Designing a minibinder against bacterial ribonuclease H

The surface of bacterial ribonuclease H covered by this minibinder consisted of the edge of a beta sheet, the loops beside it and parts of nearby helices. It offered backbone groups available for hydrogen bonding, along with a mixture of charged and nonpolar side chains. All structures and outcomes described here were computed, not measured.

Target sequence: MKVELFTDGACKGNPGPGGWGALLKYGENEKELWGGENNTTNNRMELMAAIEGLKALTRPCQVVLTTDSKYVKQGINQWLAGWKKNGWKTASKQPVKNKDLWQALDKECSRHEVEWHWVKGHAGHDGNERADQLANRGAAEAVK

Starting binder, 63 residues: QRRYDSFTPSSVSAAAEEFALLVLTREEVRRLLRRSYYNPDDDGFYSEEQREMLRRVLRRLRR

This is the structural model for those sequences.
């Protein structure tokens, strides 16, 4: 079974109140997920959206994951393999930033067959616009 | 930190039922069935056909 997942993160500061949004689609059938945190960063919310979207799938499946996050792109394409090999340390032997969320994302990517689709932000992509709206909703809930 | 979700099938079909099995836990299905009884004017109100699909999903998740 092949599903689409659209993810986005939002943050009013760096750090500051933020939110994450995920949209799961299978044809015209949808599940929306969103949440927020008072003191977070945009990069953490981008990771959270991917993690929570994948976690919502109750069994392994094929997933086409669409995001505009350059940070997630660089981690998935270039950094993750090295971090797993070197014990999650930077060149200066400090723990990798956002190690907790990178480990969670790696675990979810091991559960599913994830095909990553990297898009430019604000390009009018309907799924990502909806994920952005969910992230903003999550950020708004975090400040109440 | 609170998490929120919303589930909306477009129509009752085999595809909708299989998707619900994939993305809903037993607890989530029970919550959806309870909400539709208590909030008839919110966006989560389900038709009787959709409720029957959710009841089938609940039975199939009962391992």
């Amino acid at each position: 079974m092949k599903v689409e997942l659209f993810t986005d993160g939002a943050c009013k500061g760096n750090p500051g109140p933020g939110g994450w949004g995920a949209l799961l689609k299978y044809g015209e059938n949808e599940k929306e997920l969103w949440g927020g945190e008072n003191n977070t960063t945009n990069n953490r919310m981008e990771l959270m959206a991917a993690i929570e979207g994948l976690k919502a799938l109750t069994r392994p499946c094929q997933v086409v994951l669409t995001t505009d996050s350059k940070y997630v792109k660089q981690g998935i394409n270039q950094w993750l393999a090295g971090w797993k090999k070197n014990g999650w340390k930077t060149a200066s032997k400090q723990p990798v930033k956002n190690k907790d969320l990178w480990q969670a994302l790696d675990k979810e990517c091991s559960r599913h067959e994830v095909e990553w689709h990297w898009v430019k932000g604000h390009a009018g992509h309907d799924g990502n616009e909806r994920a952005d709206q969910l992230a903003n909703r999550g950020a708004a809930e975090a400040v109440k | 930190q609170r998490r929120y979700d919303s589930f909306t099938p477009s129509s009752v079909s085999a595809a909708a039922e299989e998707f619900a099995l994939l993305v809903l836990t037993r607890e989530e299905v029970r919550r959806l069935l309870r909400r539709s009884y208590y909030n008839p004017d919110d966006d989560g109100f389900y038709s009787e056909e959709q409720r029957e699909m959710l009841r089938r999903v609940l039975r199939r998740l009962r391992r």

In the starting model, the binder's first strand paired with the target's sheet, with binder Tyr4, Ser6 and Thr8 making backbone hydrogen bonds to target Trp34, Glu32 and Glu30, respectively. The binder's first helix lay across target Met1 and Tyr26 and reached the loop around target Thr58. Each trial began from the best design so far and was compared with it, and only improvements were carried forward.

Trial 1 made the change A15E, and computed binding stayed about level. In the binder's first helix, glutamate rested against target Tyr26 just as alanine had. Binder Arg2 gained a backbone hydrogen bond to target Gly36, while binder Glu18 lost contact with target Met1. The longer, charged side chain found no new partner, and alanine stayed.

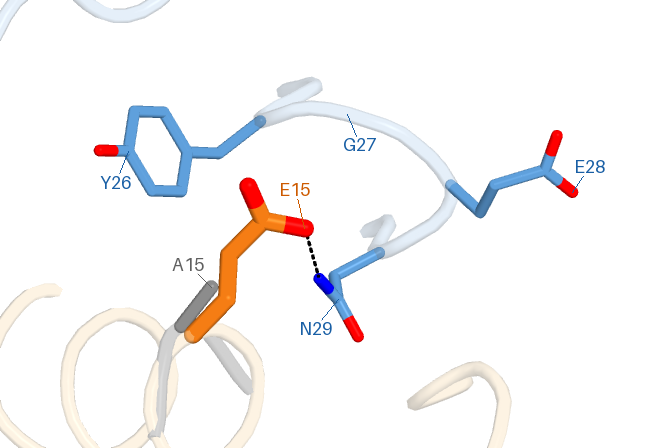
The A15E change near target Tyr26, Glu28 and Asn29, with the old side chain in gray, the new one in orange and target residues in blue. These views use one predicted model apiece and draw its polar contacts as dashes; the text goes by what most predictions agree on, which may be fewer bonds.

Trial 2 combined T8R and S10A, and it outperformed the starting design in silico. Arg8 kept the binder strand's backbone hydrogen bond to target Glu30. In the following loop, Ala10 touched target Glu28 and bonded through its backbone to target Asn29, as serine had. The bond from binder Arg2 to target Gly36 appeared again, but it had brought no benefit in trial 1. The contacts therefore did not explain the gain, and neither change could be credited alone. Both were carried forward.

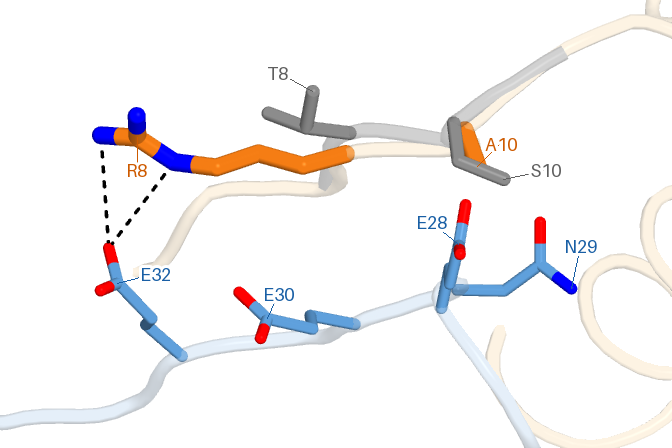
T8R and S10A beside target Glu28, Asn29, Glu30 and Glu32.

In trial 3, D41G was predicted to leave binding about the same. Neither aspartate nor glycine made a lasting contact with the target from this binder loop. Elsewhere, target Gly36 lost its bond to binder Arg2 and touched binder Gln1 instead.

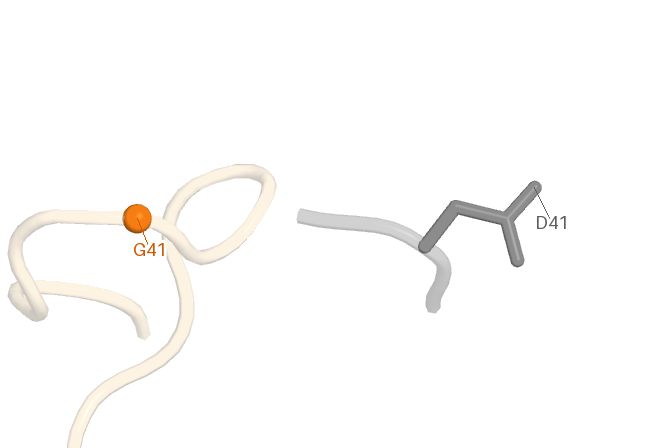
D41G, with the old binder laid onto the new pose and no target residue near enough to draw.

Trial 4 introduced L22E, and computed binding went down sharply. Leucine, in the binder's first helix, had nestled among target Met1, Leu57, Arg59 and Cys61. Glutamate preserved the backbone bonding to target Thr58 and formed a salt bridge with Arg59, but lost Leu57 and Cys61. Binder Asp5 also lost contact with target Leu33. A charge is costly to remove from water, and the salt bridge probably could not repay both that cost and the lost nonpolar packing.

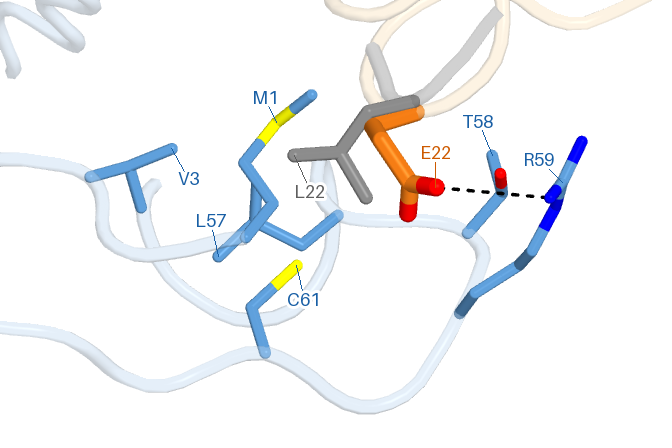
L22E among target Met1, Leu57, Thr58, Arg59 and Cys61.

With F19V in trial 5, the design was predicted to bind far worse. Phenylalanine had extended from the binder's first helix to target Met1, Leu24, Tyr26, Asn29, Glu30 and Lys31. With valine, the binder could not be placed reliably. Valine is hydrophobic too, but it is shorter and less suited to a helix, so it probably could not fill the ring's place.

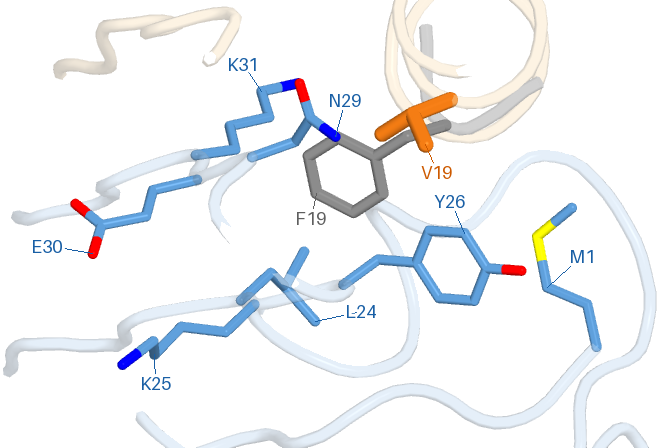
F19V near target Met1, Leu24, Tyr26 and Lys31.

Trial 6 tested A10R, which performed about as well in silico as the best design so far. Arginine only grazed target Glu28 and Glu30, giving up alanine's closer contact with Glu28 and its backbone bond to target Asn29. Hydrogen bonds from binder Ser6 to target Glu32 and from binder Arg8 to target Glu30 also disappeared, while binder Phe7 met target Lys31. This region seemed to tolerate some rearrangement, and Ala10 remained.

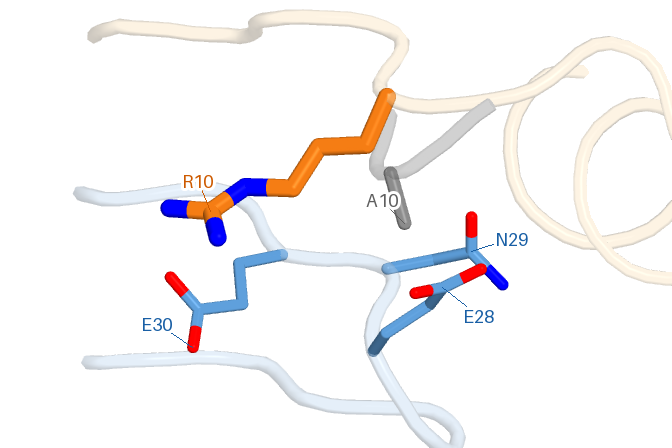
A10R next to target Glu28, Asn29 and Glu30.

Trial 7 paired P9Y with E18W and underperformed in silico. In the binder's loop, Tyr9 settled against target Asn29, which proline had only brushed. In the helix, Trp18 reached target Val3 and Tyr26 as well as Met1, the partner of the old glutamate. However, binder Phe19 and Leu22 both lost Met1, and binder Ala10 lost its bond to Asn29. The larger side chains may have displaced more useful contacts, though their separate effects were unknown.

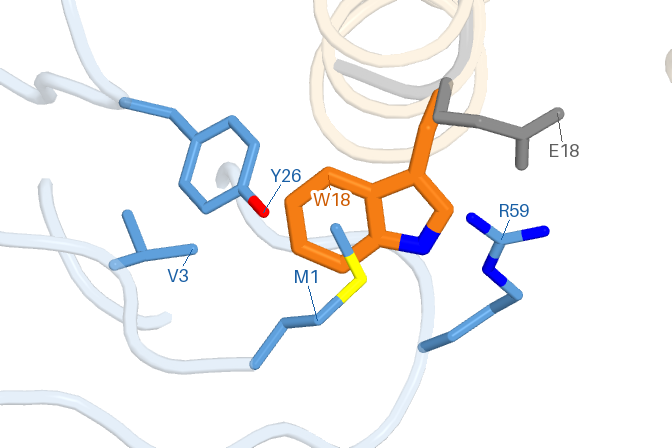
E18W with target Met1, Val3, Tyr26 and Arg59.

In trial 8, R8I was predicted to impair binding. Isoleucine retained the backbone bond to target Glu30 and added contact with target Glu32, so no lost contact accounted for the decline. One possibility is that a positive side chain suited these acidic neighbors better than a nonpolar one.

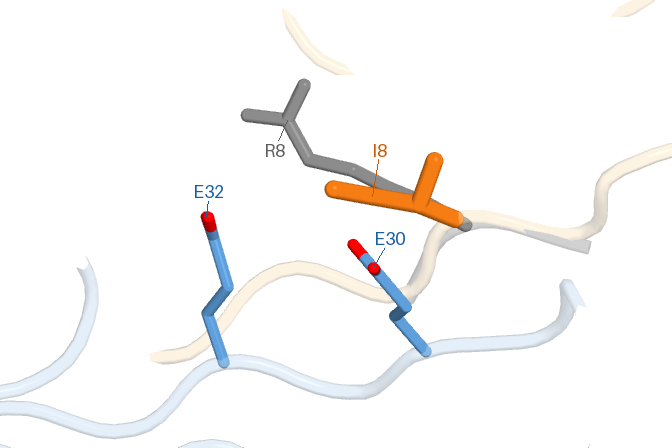
R8I across from target Glu30 and Glu32.

Trial 9 brought F19Y and L22E together, and computed binding went far down. No dependable arrangement of the complex emerged to replace the packing of binder Phe19 and Leu22 around target Met1. Because L22E alone had already caused a large decline, this trial could not show whether tyrosine's added hydroxyl was tolerated at position 19.

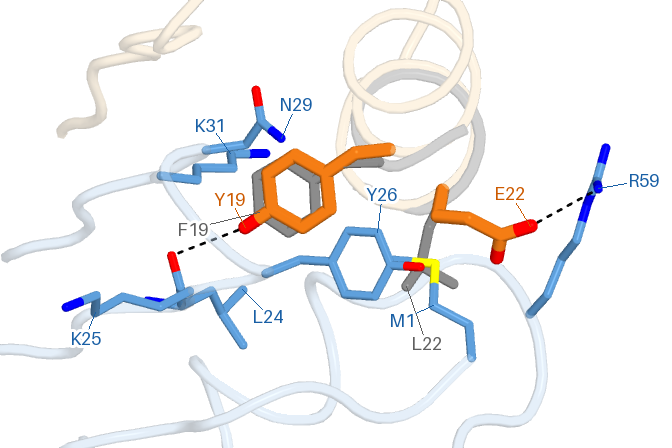
F19Y and L22E near target Met1, Tyr26, Lys31 and Arg59.

The changes in trial 10, D41R and E52A, left computed binding essentially unchanged. Binder position 41 lay in a loop and position 52 in the third helix, and neither engaged the target consistently before or after. Making the binder more positive at these sites offered no evident advantage.

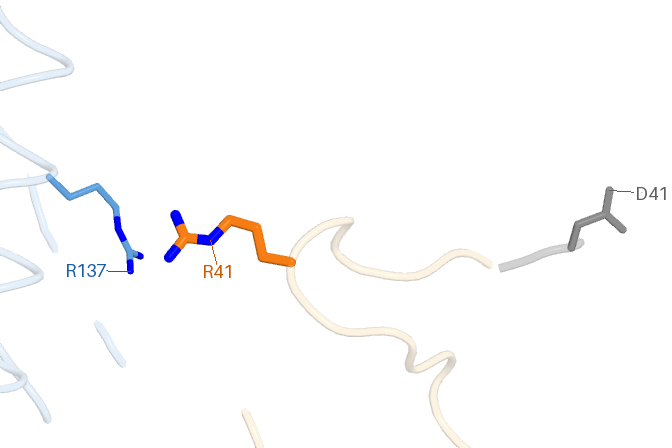
D41R and target Arg137, with the old binder laid onto the new pose.

Trial 11 made the change F19N and greatly underperformed in silico. The ring that had lain against target Met1, Leu24 and Tyr26 gave way to a small polar amide, and the binder's placement became uncertain. Taken with valine, this suggested that the site needed a large hydrophobic surface, which neither smaller side chain supplied.

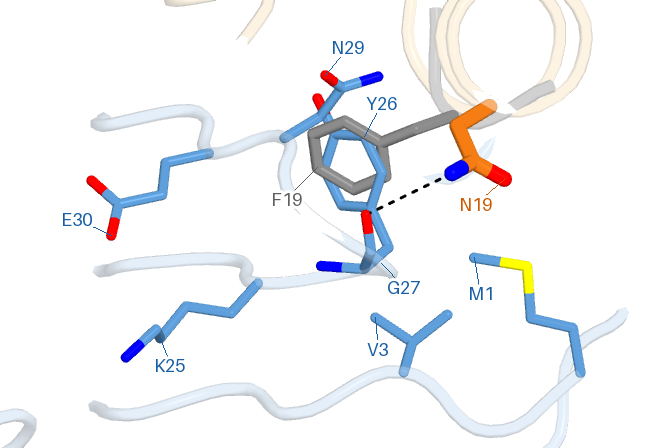
F19N near target Met1, Tyr26, Asn29 and Glu30.

In trial 12, the design carrying R3E and L22F was predicted to bind worse. On the binder's strand, Glu3 still touched target Trp20, but arginine's salt bridge with target Glu52 was replaced by neighboring negative charges. Binder Phe22 kept most of leucine's contacts but lost target Leu57. Charge repulsion, a poorer fit of the rigid ring, or both could have been responsible.

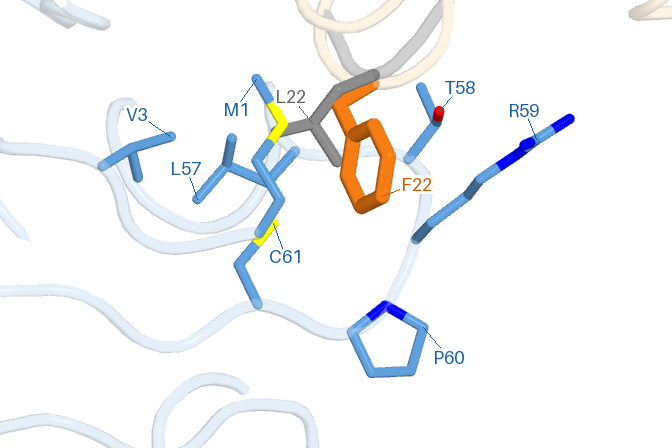
L22F among target Met1, Leu57, Thr58, Arg59 and Cys61.

Trial 13 combined A15W and E18N, and computed binding went down. These binder helix positions kept their partners, target Tyr26 and Met1 respectively, so the contacts left the result unexplained. Tryptophan's bulk or asparagine's weak tendency to form helices might have mattered.

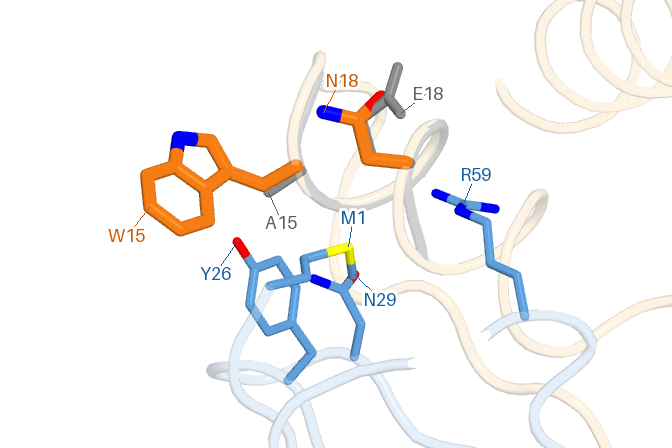
A15W and E18N with target Met1, Tyr26, Asn29 and Arg59.

Trial 14 introduced S6I, which was predicted to improve binding. Isoleucine gave up serine's side-chain hydrogen bond to target Glu32 but kept the backbone bond to that residue and the contact with target Trp34. Nearby, binder Arg8 now lay against target Glu30 and Glu32, although it also approached the positive target Arg130. Isoleucine branches close to the backbone and favors strands, so it may have steadied the pairing while offering Trp34 more nonpolar surface. S6I joined T8R and S10A in the best design so far.

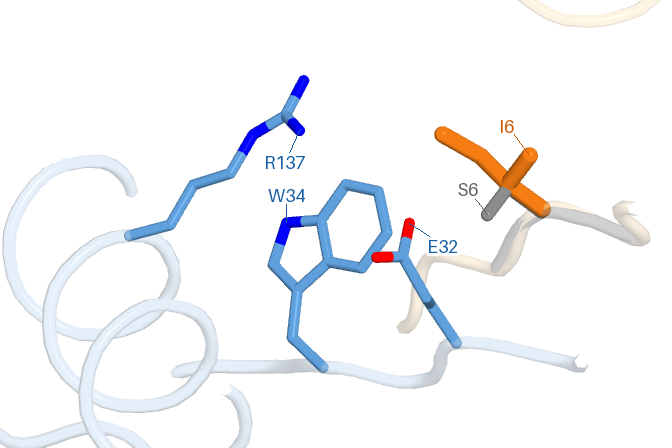
S6I beside target Glu32, Trp34 and Arg137.

In trial 15, A16H was predicted to impair binding severely. Alanine, in the binder's first helix, had made only glancing contact with target Asn29, and histidine yielded no trustworthy model of the complex. There may have been no room for a ring, since a lightly contacting residue can still occupy a tight space.

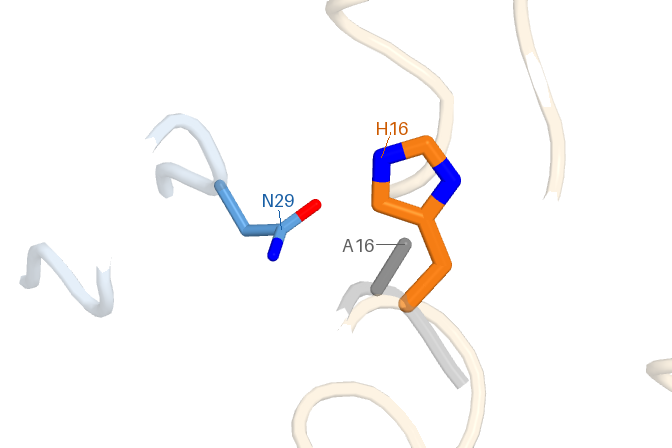
A16H near target Asn29.

Trial 16 tested D5F, and computed binding held steady. Aspartate on the binder's strand had touched target Lys31 and Leu33, whereas phenylalanine touched only Lys31. Binder Phe19 gained contact with target Lys25 and binder Leu24 with target Lys31, while binder Glu18 lost target Met1. These shifts may have offset one another, and Asp5 was retained.

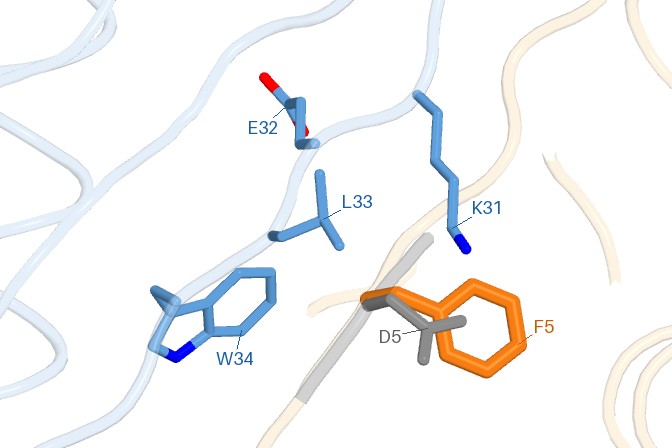
D5F alongside target Lys31, Glu32, Leu33 and Trp34.

Trial 17 joined R8M with F19N and underperformed in silico by a wide margin. Binder Arg8 had by then formed a salt bridge with target Glu32, which methionine cannot make, and binder Phe19 had still rested in its site by target Tyr26. The new complex was too uncertain for its contacts to be read. F19N alone had caused a large decline earlier, so the effect of methionine could not be separated out.

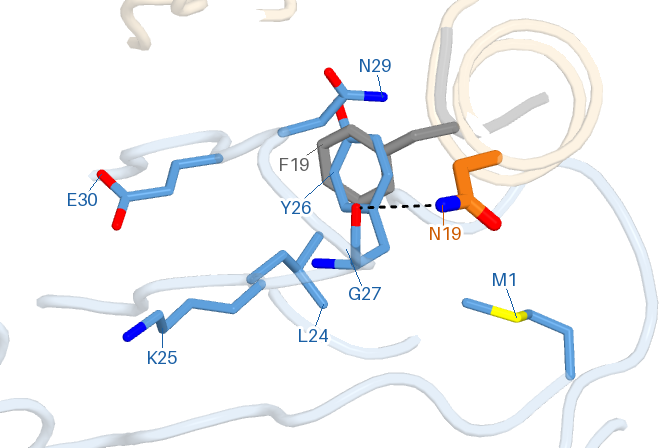
F19N with target Met1, Leu24, Tyr26 and Asn29.

With L21Q and L24Y in trial 18, the design was predicted to bind much worse. In the binder's helix, Gln21 kept leucine's backbone bond to target Thr58. In the next binder loop, Tyr24 leaned on target Lys31, which leucine had scarcely reached. Meanwhile, binder Glu28 lost its salt bridge with that lysine, binder Phe19 lost target Met1, and binder Arg8 lost its packing against target Glu30. Tyrosine may have disturbed the arrangement around Lys31, but neither change was tested alone.

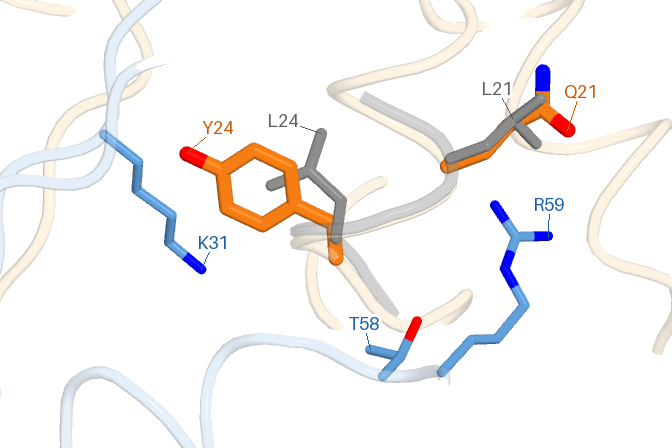
L21Q and L24Y near target Lys31, Thr58 and Arg59.

The best design overall came from trial 14. It carried S6I, T8R and S10A and was predicted to bind far better than the starting design, with a confidently modelled interface.

Final sequence: QRRYDIFRPASVSAAAEEFALLVLTREEVRRLLRRSYYNPDDDGFYSEEQREMLRRVLRRLRR

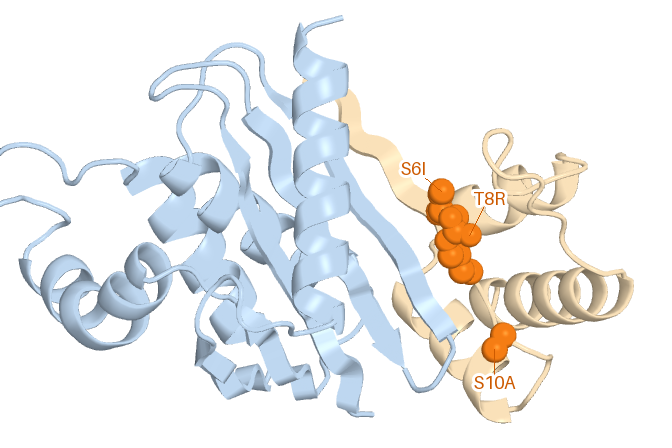
The whole final complex, with the target in pale blue, the binder in pale orange and the side chains changed by S6I, T8R and S10A as orange spheres.

Taken together, the predictions favored a binder that extended the target's sheet, pairing the backbone of binder positions 4, 6 and 8 with target Trp34, Glu32 and Glu30. Isoleucine was preferred to serine at position 6, beside Trp34, and arginine to isoleucine at position 8, beside the glutamates. Binder Arg3 complemented target Glu52, and binder Glu28 complemented target Lys31, though neither salt bridge was tested in isolation. Binder positions 5, 10 and 41 tolerated the replacements tried, even though Asp41 paired with target Arg137 in the final model.

On the binder's first helix, the predictions favored a large hydrophobic ring at position 19 against target Met1, Leu24 and Tyr26, leucine at position 22 against target Leu57 and Cys61, and a small residue at position 16. They argued most clearly against a smaller side chain at 19, a negative charge at 22 and bulk at 16. Paired changes also cautioned against an acid at position 3 and large rings at 9, 15, 18, 22 or 24. Added contact alone did not raise computed binding, and the designs that fared best kept binder Phe19 and Leu22 seated while refining the strand and its adjoining loop.